Scientist: The surface this antibody Fv covers on its target, an HPt domain-containing protein, is mostly helical, with a hydrophobic patch beside a cluster of acidic residues.

The target sequence is MSVETSTVESVLNLAEAMSNLDGDTELLQEIMEIFLETAEGQLAAIQSGIEAGDVKQVAVDAHGMKGGASNFCARNFVNCALKLELKAKEGNLDGAQELLDNMQEAFRELQEVATFINWDEVEKNWNN

The starting Fv is VH: QVQLQQSGPRLVRPSQTLSLTCAISGDSLFSGVSILNWIRQSPSRGLEWLGYTLLFGFPYNDYAVSVKSRITVNPDTSRNQFTLQLNSVTPEDTALYYCARGIKRSAFGYWGQGTLVTVSS VL: QSALTQPASVSGSPGQSITISCTGTSSDDVDFKFLSWYQQHPDKAPKVLLYYVNKRFSGVSSRFSGSKSGNTASLTISGLQAEDQADYHCSSIDRRSEVVFGGGTKLTVL

In silico complex, binder last:
């Protein structure tokens, strides 16, 4: 097992993600590309919501990113998004910036490991 | 078997909002990933993709630039359906409107029956 | 103006093979990896035949096949039958990640 493969597995559970999509490798790859392409904009919207004190926007956007990342079983990112969502649902944003910073770091980790995914191997492992 | 059933008005006045509903049976919209599209067809422009809502734990919407300022696509998980709202319509919005469920982003495996919408005074 | 160009019409006789082309106006306007083909009979919704250039949707006859070369994709229908008379549309994704359709091709079976 290469270092890149071990790093990917520490961030994502692709076997579980494939099981959730009944082995549709192309669809899993397409939705990951969409999530990664849109995530920076969604994180920027959360940042703006925190600055404006808009607890509803922060909660909705954090909930959405949590749901998106759950498709890849990206546990660390999902946990960071959940913490921010719950903070916003409490009706205050005290400490929300630190939670968003953690979420940003988890996203950068997810973004990096995504470049090491061997989609042919993912499909091969499902078919075995 | 997955079936898409459309409903909504067939005549809309200029400047009003066009609203259409697409109900899905034979599968759940919100179990796993769903790619839910609106497409229209007219003699002058042929088939025209308007936008989608991608449901993968979170509704993510993307719309064609030509309609982006006027369009909203909304899922309704409780009724297993999704809607199109197109604001400020003109006669150029007269078309046959389809909902479609994608098997991929650009592959529409399941289509509604179509709703011909006329925009006129 | 569509980013994908199709001939307005093609014709063939029963039992023949015919090919319908779908051509991009520039090599970077459309990503042909995502090329799909649809059949549409009069007064009916389109139905998908092929996606990802050459993958057949469930239940689609092997008489329908697809290929691409450069910025042109082709739908080939072998063993032409009367019920193949329909409009055929190609679609893909453009550089803005929007779905685009070709103008359509009317196939007449003589």
């Amino acid at each position: 097992m290469s270092v890149e493969t071990s790093t990917v597995e520490s961030v994502l559970n692709l076997a579980e993600a494939m099981s959730n999509l009944d082995g549709d490798t192309e669809l899993l790859q397409e939705i990951m590309e969409i999530f990664l392409e849109t995530a920076e904009g969604q994180l920027a919207a959360i940042q703006s919501g925190i600055e404006a004190g808009d607890v509803k926007q922060v909660a909705v956007d954090a909930h959405g990113m949590k749901g998106g990342a759950s498709n890849f079983c990206a546990r660390n990112f999902v946990n960071c998004a959940l913490k921010l969502e719950l903070k916003a649902k409490e009706g205050n944003l005290d400490g929300a910036q630190e939670l968003l910073d953690n979420m940003q770091e988890a996203f950068r980790e997810l973004q990096e490991v995504a470049t090491f995914i061997n989609w042919d191997e993912v499909e091969k492992n499902w078919n075995n | 078997q997955v079936q898409l059933q459309q409903s909504g008005p067939r005549l809309v006045r200029p400047s009003q909002t066009l609203s259409l509903t697409c109900a899905i049976s034979g599968d759940s919209l919100f179990s796993g990933v769903s790619i839910l599209n609106w497409i229209r067809q007219s003699p002058s422009r042929g088939l025209e993709w308007l936008g989608y809502t991608l449901l993968f734990g979170f509704p993510y919407n993307d719309y064609a630039v030509s309609v982006k300022s006027r369009i909203t696509v909304n899922p309704d998980t409780s009724r297993n359906q999704f809607t199109l709202q197109l604001n400020s319509v003109t006669p150029e919005d007269t078309a046959l409107y389809y909902c479609a469920r994608g098997i991929k982003r650009s592959a529409f495996g399941y289509w509604g029956q179509g709703t011909l919408v006329t925009v006129s005074s | 103006q569509s980013a994908l160009t199709q001939p307005a019409s093609v014709s063939g006789s029963p039992g023949q093979s015919i090919t319908i082309s779908c051509t991009g106006t520039s090599s970077d306007d459309v990503d042909f990896k995502f090329l799909s083909w649809y059949q549409q009979h009069p007064d009916k919704a389109p139905k998908v035949l092929l996606y990802y250039v050459n993958k057949r949707f469930s239940g689609v006859s092997s008489r329908f096949s697809g290929s691409k070369s450069g910025n042109t994709a082709s739908l080939t229908i072998s063993g032409l039958q009367a019920e193949d008379q329909a409009d055929y549309h190609c679609s893909s994704i453009d550089r803005r990640s929007e779905v685009v359709f070709g103008g359509g091709t009317k196939l007449t079976v003589l």

How do they meet?

Colleague: Every structure and outcome here is computed, and none is measured. HC and LC mark the binder's heavy and light chains, each numbered sequentially; unprefixed residues are the target's. CDR-H2 covers Ile31, Ile34, Gly64 and Gly68, while CDR-H3 and the light chain face the acidic area around Asp24, Glu26, Glu30 and Glu33.

Scientist: True or false: relative to the start, HC V33S/I103R would favor binding.

Colleague: False; it is predicted to disfavor binding strongly. HC Val33 rests on Leu21, Leu27 and Ile31, and HC Ile103 grazes Asp24 and Leu27. The variant has no reliable pose. Losing hydrophobic cover may be responsible, but neither mutation can be singled out.

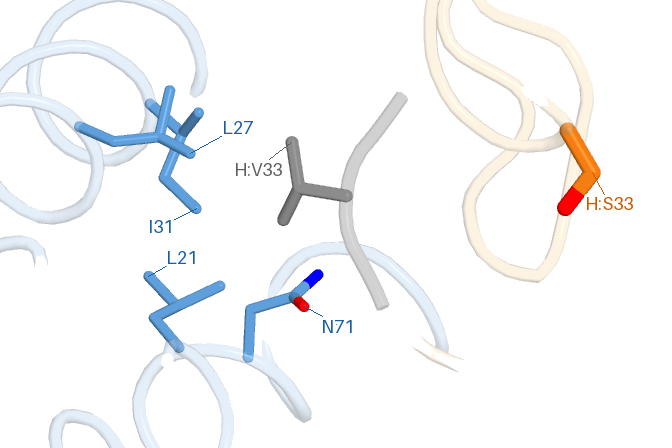
HC V33S laid onto the earlier pose near Leu21, Leu27 and Ile31, with the old side chain gray, the new one orange and target residues blue. Each close-up shows one of several predicted models, with close polar atoms joined by dashes; the text goes by what most predictions agree on, which may be fewer bonds.

Scientist: Should I expect HC F58N to boost binding?

Colleague: No, expect little change. Asparagine lies against Gly64 as phenylalanine does. The pose shifts, gaining a hydrogen bond from HC Tyr52 to Glu30 and trading several packing contacts, so the effects may cancel. The start remains the incumbent.

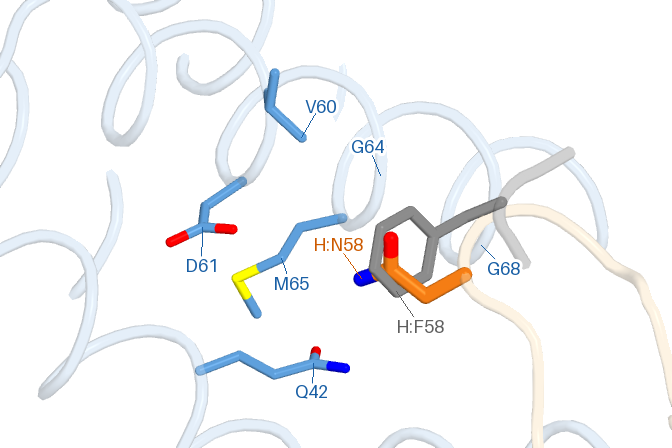
HC F58N near Gln42, Gly64 and Met65.

Scientist: What verdict would you give HC L54H?

Colleague: Unfavorable; predicted binding falls sharply. HC Leu54 nestles against Ile31 and Ile34, and with histidine no dependable pose emerges. A polar ring probably suits those aliphatic neighbors poorly.

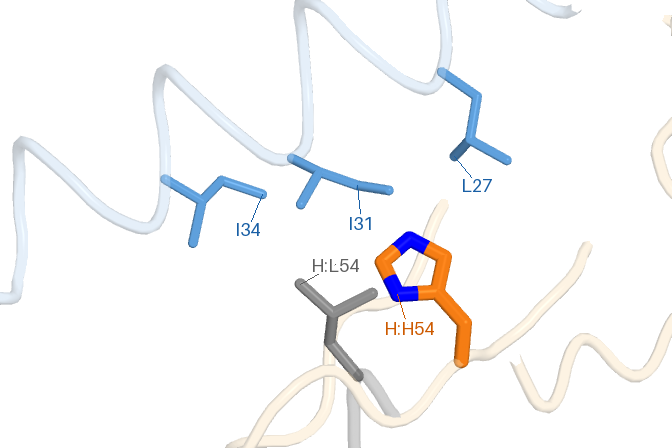
HC L54H near Leu27, Ile31 and Ile34.

Scientist: Evaluate LC S97Y against the incumbent.

Colleague: It probably matches it. This CDR-L3 serine hardly reaches Glu37, whereas tyrosine leans on it. However, HC Arg105 loses its salt bridge to Glu33, perhaps offsetting the gain. The serine stays.

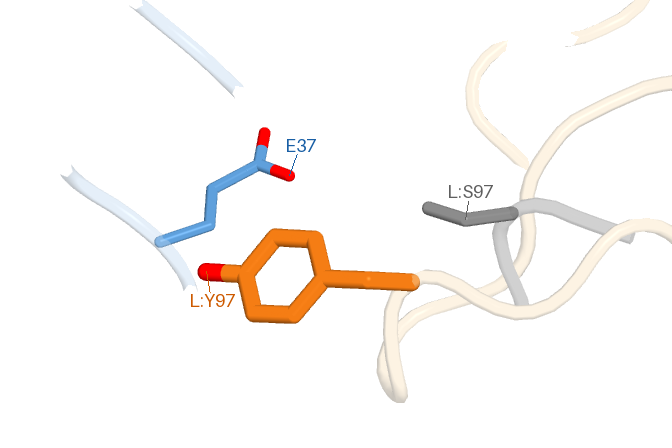
LC S97Y beside Glu37.

Scientist: Does HC I103L compromise recognition?

Colleague: No, predicted recognition improves. Where isoleucine only brushes Asp24 and Leu27, leucine settles against Glu26, Leu27 and Glu30. Moving the side chain's branch outward may help CDR-H3 fit. The pose shifts too: some packing is lost elsewhere, but HC Tyr52 hydrogen-bonds to Glu30 and the HC Phe56 backbone to that of Gly68. This becomes the incumbent.

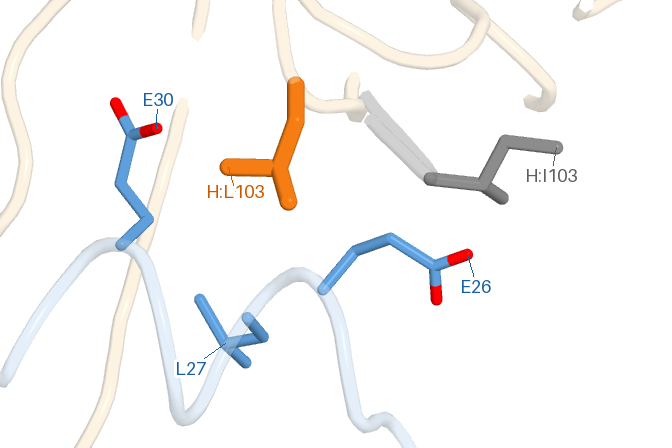
HC I103L near Glu26, Leu27 and Glu30, with the old binder laid onto the new pose.

Scientist: True or false: adding HC F30S/S106R would favor binding.

Colleague: True, by prediction, and both mutations carry forward. HC position 30 has no persistent target contact before or after, while HC position 106 goes from none to a salt bridge with Glu30. That charge pairing is a plausible cause, though neither mutation is tested alone.

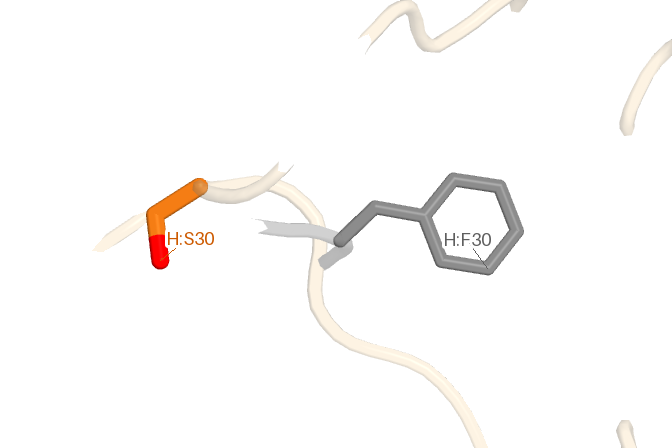
HC F30S, with the old binder laid onto the new pose and no target residue close enough to draw.

Scientist: Should I expect HC F58G/R105F to boost binding?

Colleague: No, expect a steep decline. In the incumbent, HC Phe58 contacts Phe35, Gln42 and Gly64; glycine holds none of them. Phenylalanine at HC position 105 touches Leu27 and Glu30 but gives up arginine's salt bridge to Glu30. HC Phe56 also loses its backbone hydrogen bond to Asn71. Either mutation could contribute.

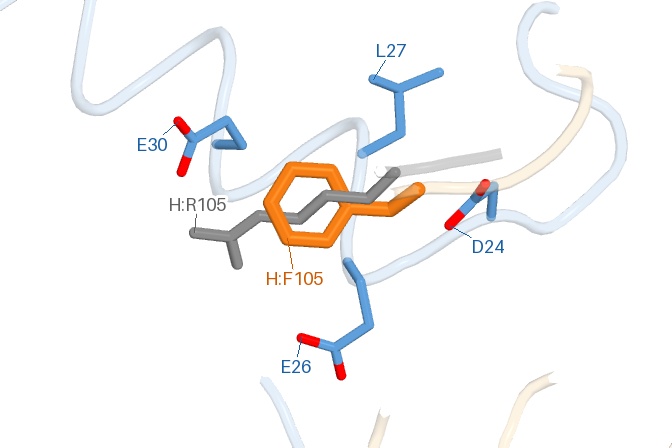
HC R105F near Asp24, Glu26, Leu27 and Glu30.

Scientist: What is your verdict on HC Y60L?

Colleague: Unfavorable; computed binding drops a long way. HC Tyr60 lies across Ile34 and Thr38, and the leucine variant cannot be placed with confidence. Leucine may lack the reach and flat face to cover that helix.

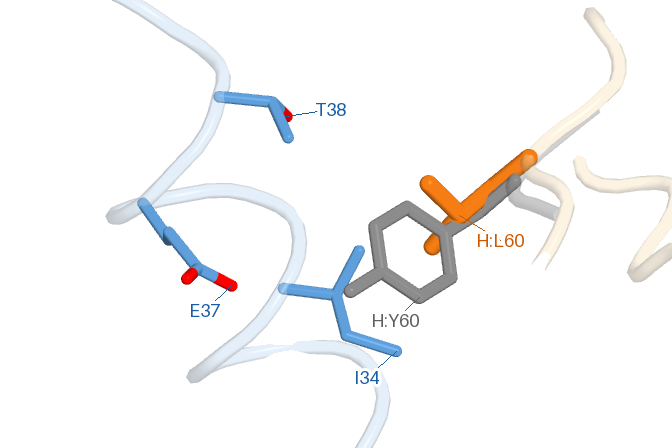
HC Y60L laid onto the earlier pose near Ile34, Glu37 and Thr38.

Scientist: How does HC F56Y compare with the incumbent?

Colleague: It probably underperforms by a wide margin. Tyrosine keeps Ile31, Gly68 and the backbone bond to Asn71, but exchanges Ile34 for Phe35. Meanwhile HC Leu54 loses Ile31 and HC Phe58 loses Phe35. The added hydroxyl seems to disturb the loop's packing.

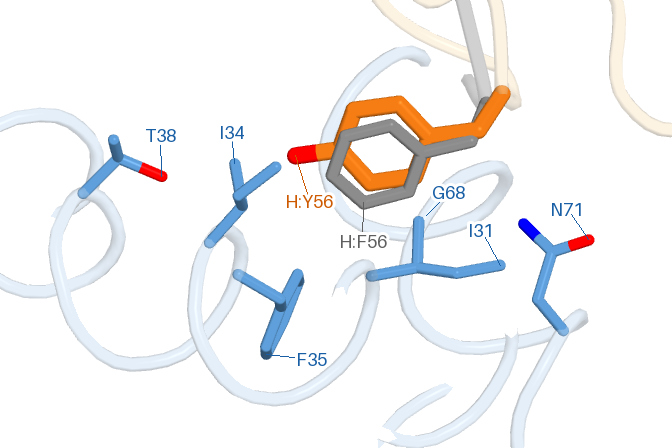
HC F56Y near Ile31, Ile34, Phe35, Gly68 and Asn71.

Scientist: Does HC F56H compromise recognition?

Colleague: Yes, predicted recognition suffers severely. Phenylalanine sits among Ile31, Ile34 and Gly68, while histidine yields no trustworthy pose. Together with tyrosine, this suggests the site prefers a ring without polar groups.

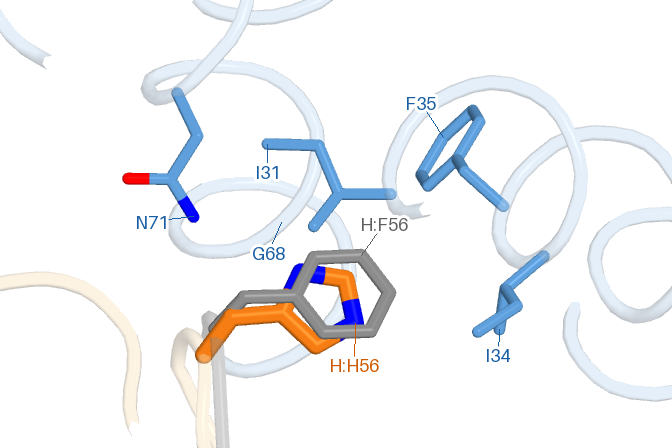
HC F56H near Ile31, Ile34, Phe35 and Gly68.

Scientist: True or false: HC G57N would favor binding.

Colleague: False; modelled binding is far worse. HC Gly57 just skims Gly64, Gly67 and Gly68, and asparagine leaves the pose uncertain. There may be no room for a side chain, or the loop may need glycine's backbone freedom.

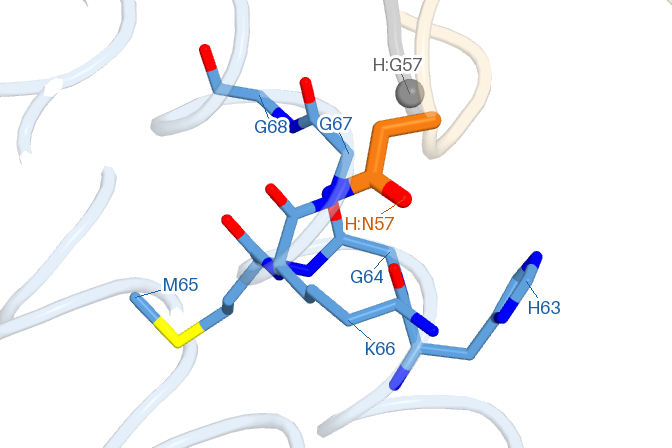
HC G57N laid onto the earlier pose near Gly64, Gly67 and Gly68.

Scientist: Should I expect a boost from HC Y60F?

Colleague: No, expect a decline, though milder than with leucine. The ring still covers Ile34 and Thr38, while contacts in the acidic area rearrange. Keeping an aromatic ring seems to help, but the contacts don't explain why the hydroxyl matters.

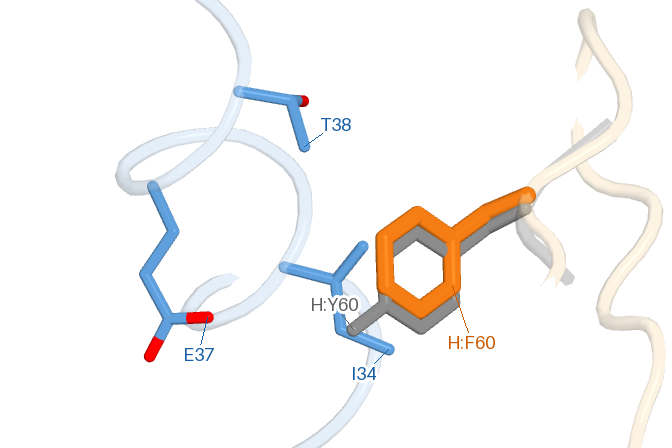
HC Y60F near Ile34, Glu37 and Thr38.

Scientist: What verdict would you give HC F58G alone?

Colleague: Unfavorable; predicted binding plunges. The ring that meets Phe35, Gln42 and Gly64 is gone, and no convincing pose remains. This mutation could account for the HC F58G/R105F result, leaving the effect of HC R105F unresolved. Since asparagine is tolerated in the starting design, having a side chain here may matter more than aromaticity.

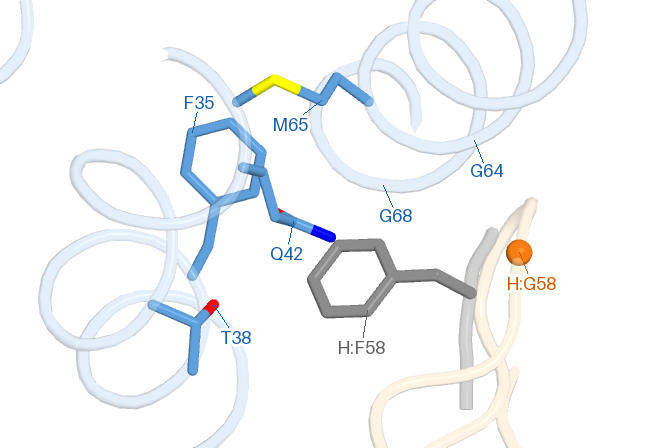
HC F58G near Phe35, Gln42 and Gly64.

Scientist: Evaluate HC K104G against the incumbent.

Colleague: It probably outperforms it, and becomes the new incumbent. The lysine rests against Asp24 without the salt bridge it makes in the starting design, and glycine only grazes Asp24 and Leu27. HC Val33 loses Leu27, but HC Arg105 gains a salt bridge to Glu33. Glycine may let CDR-H3 position that arginine better.

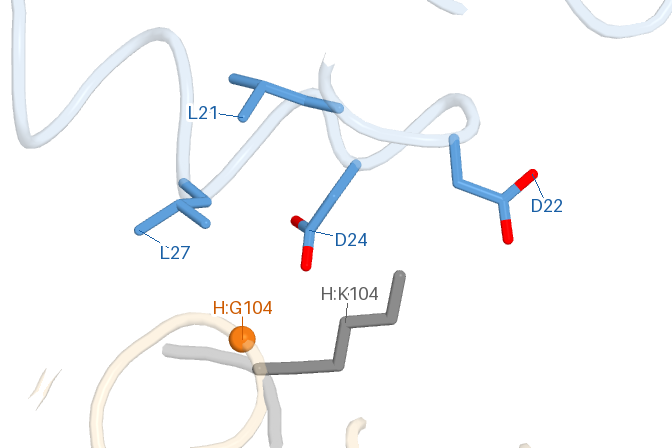
HC K104G near Leu21, Asp24 and Leu27.

Scientist: Does LC F34K compromise recognition?

Colleague: Yes, heavily, according to the prediction. LC Phe34 in CDR-L1 presses against Glu26, which lysine scarcely touches. LC Lys33 loses its packing and salt bridge with Glu26, and HC Arg105 loses its bridge to Glu33. The ring may help hold those charges in place.

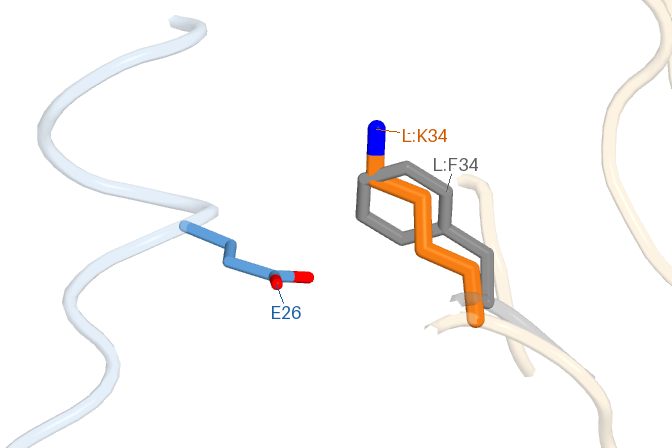
LC F34K beside Glu26.

Scientist: True or false: HC G57H would favor binding.

Colleague: False; a large loss is predicted. Glycine's light touch on Gly64, Gly67 and Gly68 gives way to an unreliable pose. As with asparagine, crowding or backbone strain is a likely reason.

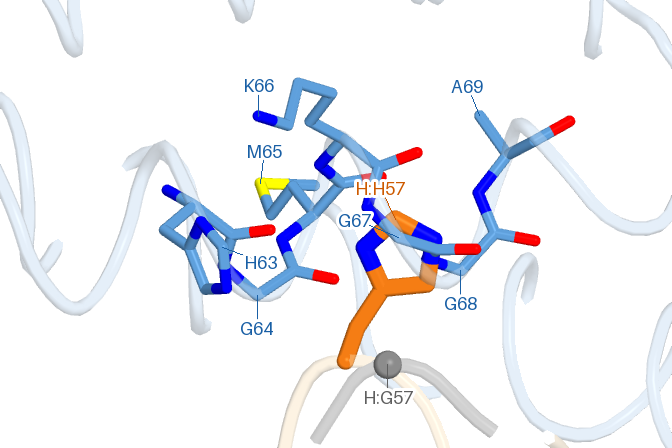
HC G57H laid onto the earlier pose near Gly64, Gly67 and Gly68.

Scientist: Should I expect LC Y52K to boost binding?

Colleague: No, expect a decline. LC Tyr52 in CDR-L2 hydrogen-bonds to Asp24 and lies against both Asp24 and Glu26. Lysine replaces that with a salt bridge to Glu26, while HC Arg105 loses hold of Glu26 and Glu33. The new charge pair apparently cannot repay those losses.

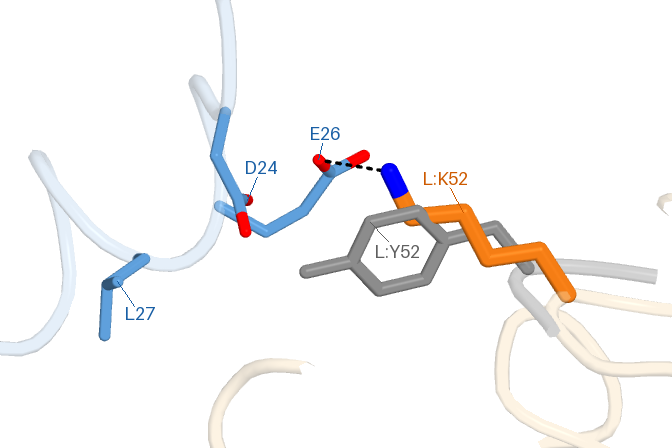
LC Y52K near Asp24, Glu26 and Leu27.

Scientist: Which design ranks best overall?

Colleague: The one carrying HC F30S/I103L/K104G/S106R. It is predicted to bind far better than the start, with a confidently modelled interface.

Its sequence is VH: QVQLQQSGPRLVRPSQTLSLTCAISGDSLSSGVSILNWIRQSPSRGLEWLGYTLLFGFPYNDYAVSVKSRITVNPDTSRNQFTLQLNSVTPEDTALYYCARGLGRRAFGYWGQGTLVTVSS VL: QSALTQPASVSGSPGQSITISCTGTSSDDVDFKFLSWYQQHPDKAPKVLLYYVNKRFSGVSSRFSGSKSGNTASLTISGLQAEDQADYHCSSIDRRSEVVFGGGTKLTVL

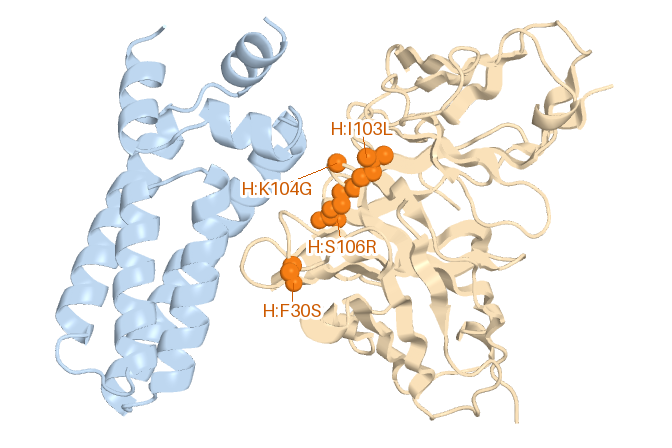
The final complex, with the target pale blue, the binder pale orange and side chains that differ from the start as orange spheres.

Scientist: What does this target want from a binder?

Colleague: On the hydrophobic patch, the predictions favor a closely fitted CDR-H2: nonpolar HC Leu54 and HC Phe56 against Ile31, glycine at HC position 57, a side chain such as HC Phe58 reaching Gly64, and HC Tyr60 over Ile34 and Thr38.

In the acidic area, they favor HC Arg105, HC Arg106 and LC Lys33 paired with Glu33, Glu30 and Glu26 respectively, supported by packing from LC Phe34 and hydrogen bonds from HC Tyr52 and LC Tyr52. HC Leu103 and HC Gly104 are preferred too, perhaps for loop shape, since neither is a main contact in the final complex.

They disfavor polar rings at HC positions 54 and 56, adding a side chain at HC 57, removing the one at HC 58, and replacing LC Phe34 or LC Tyr52 with lysine, even beside acidic residues.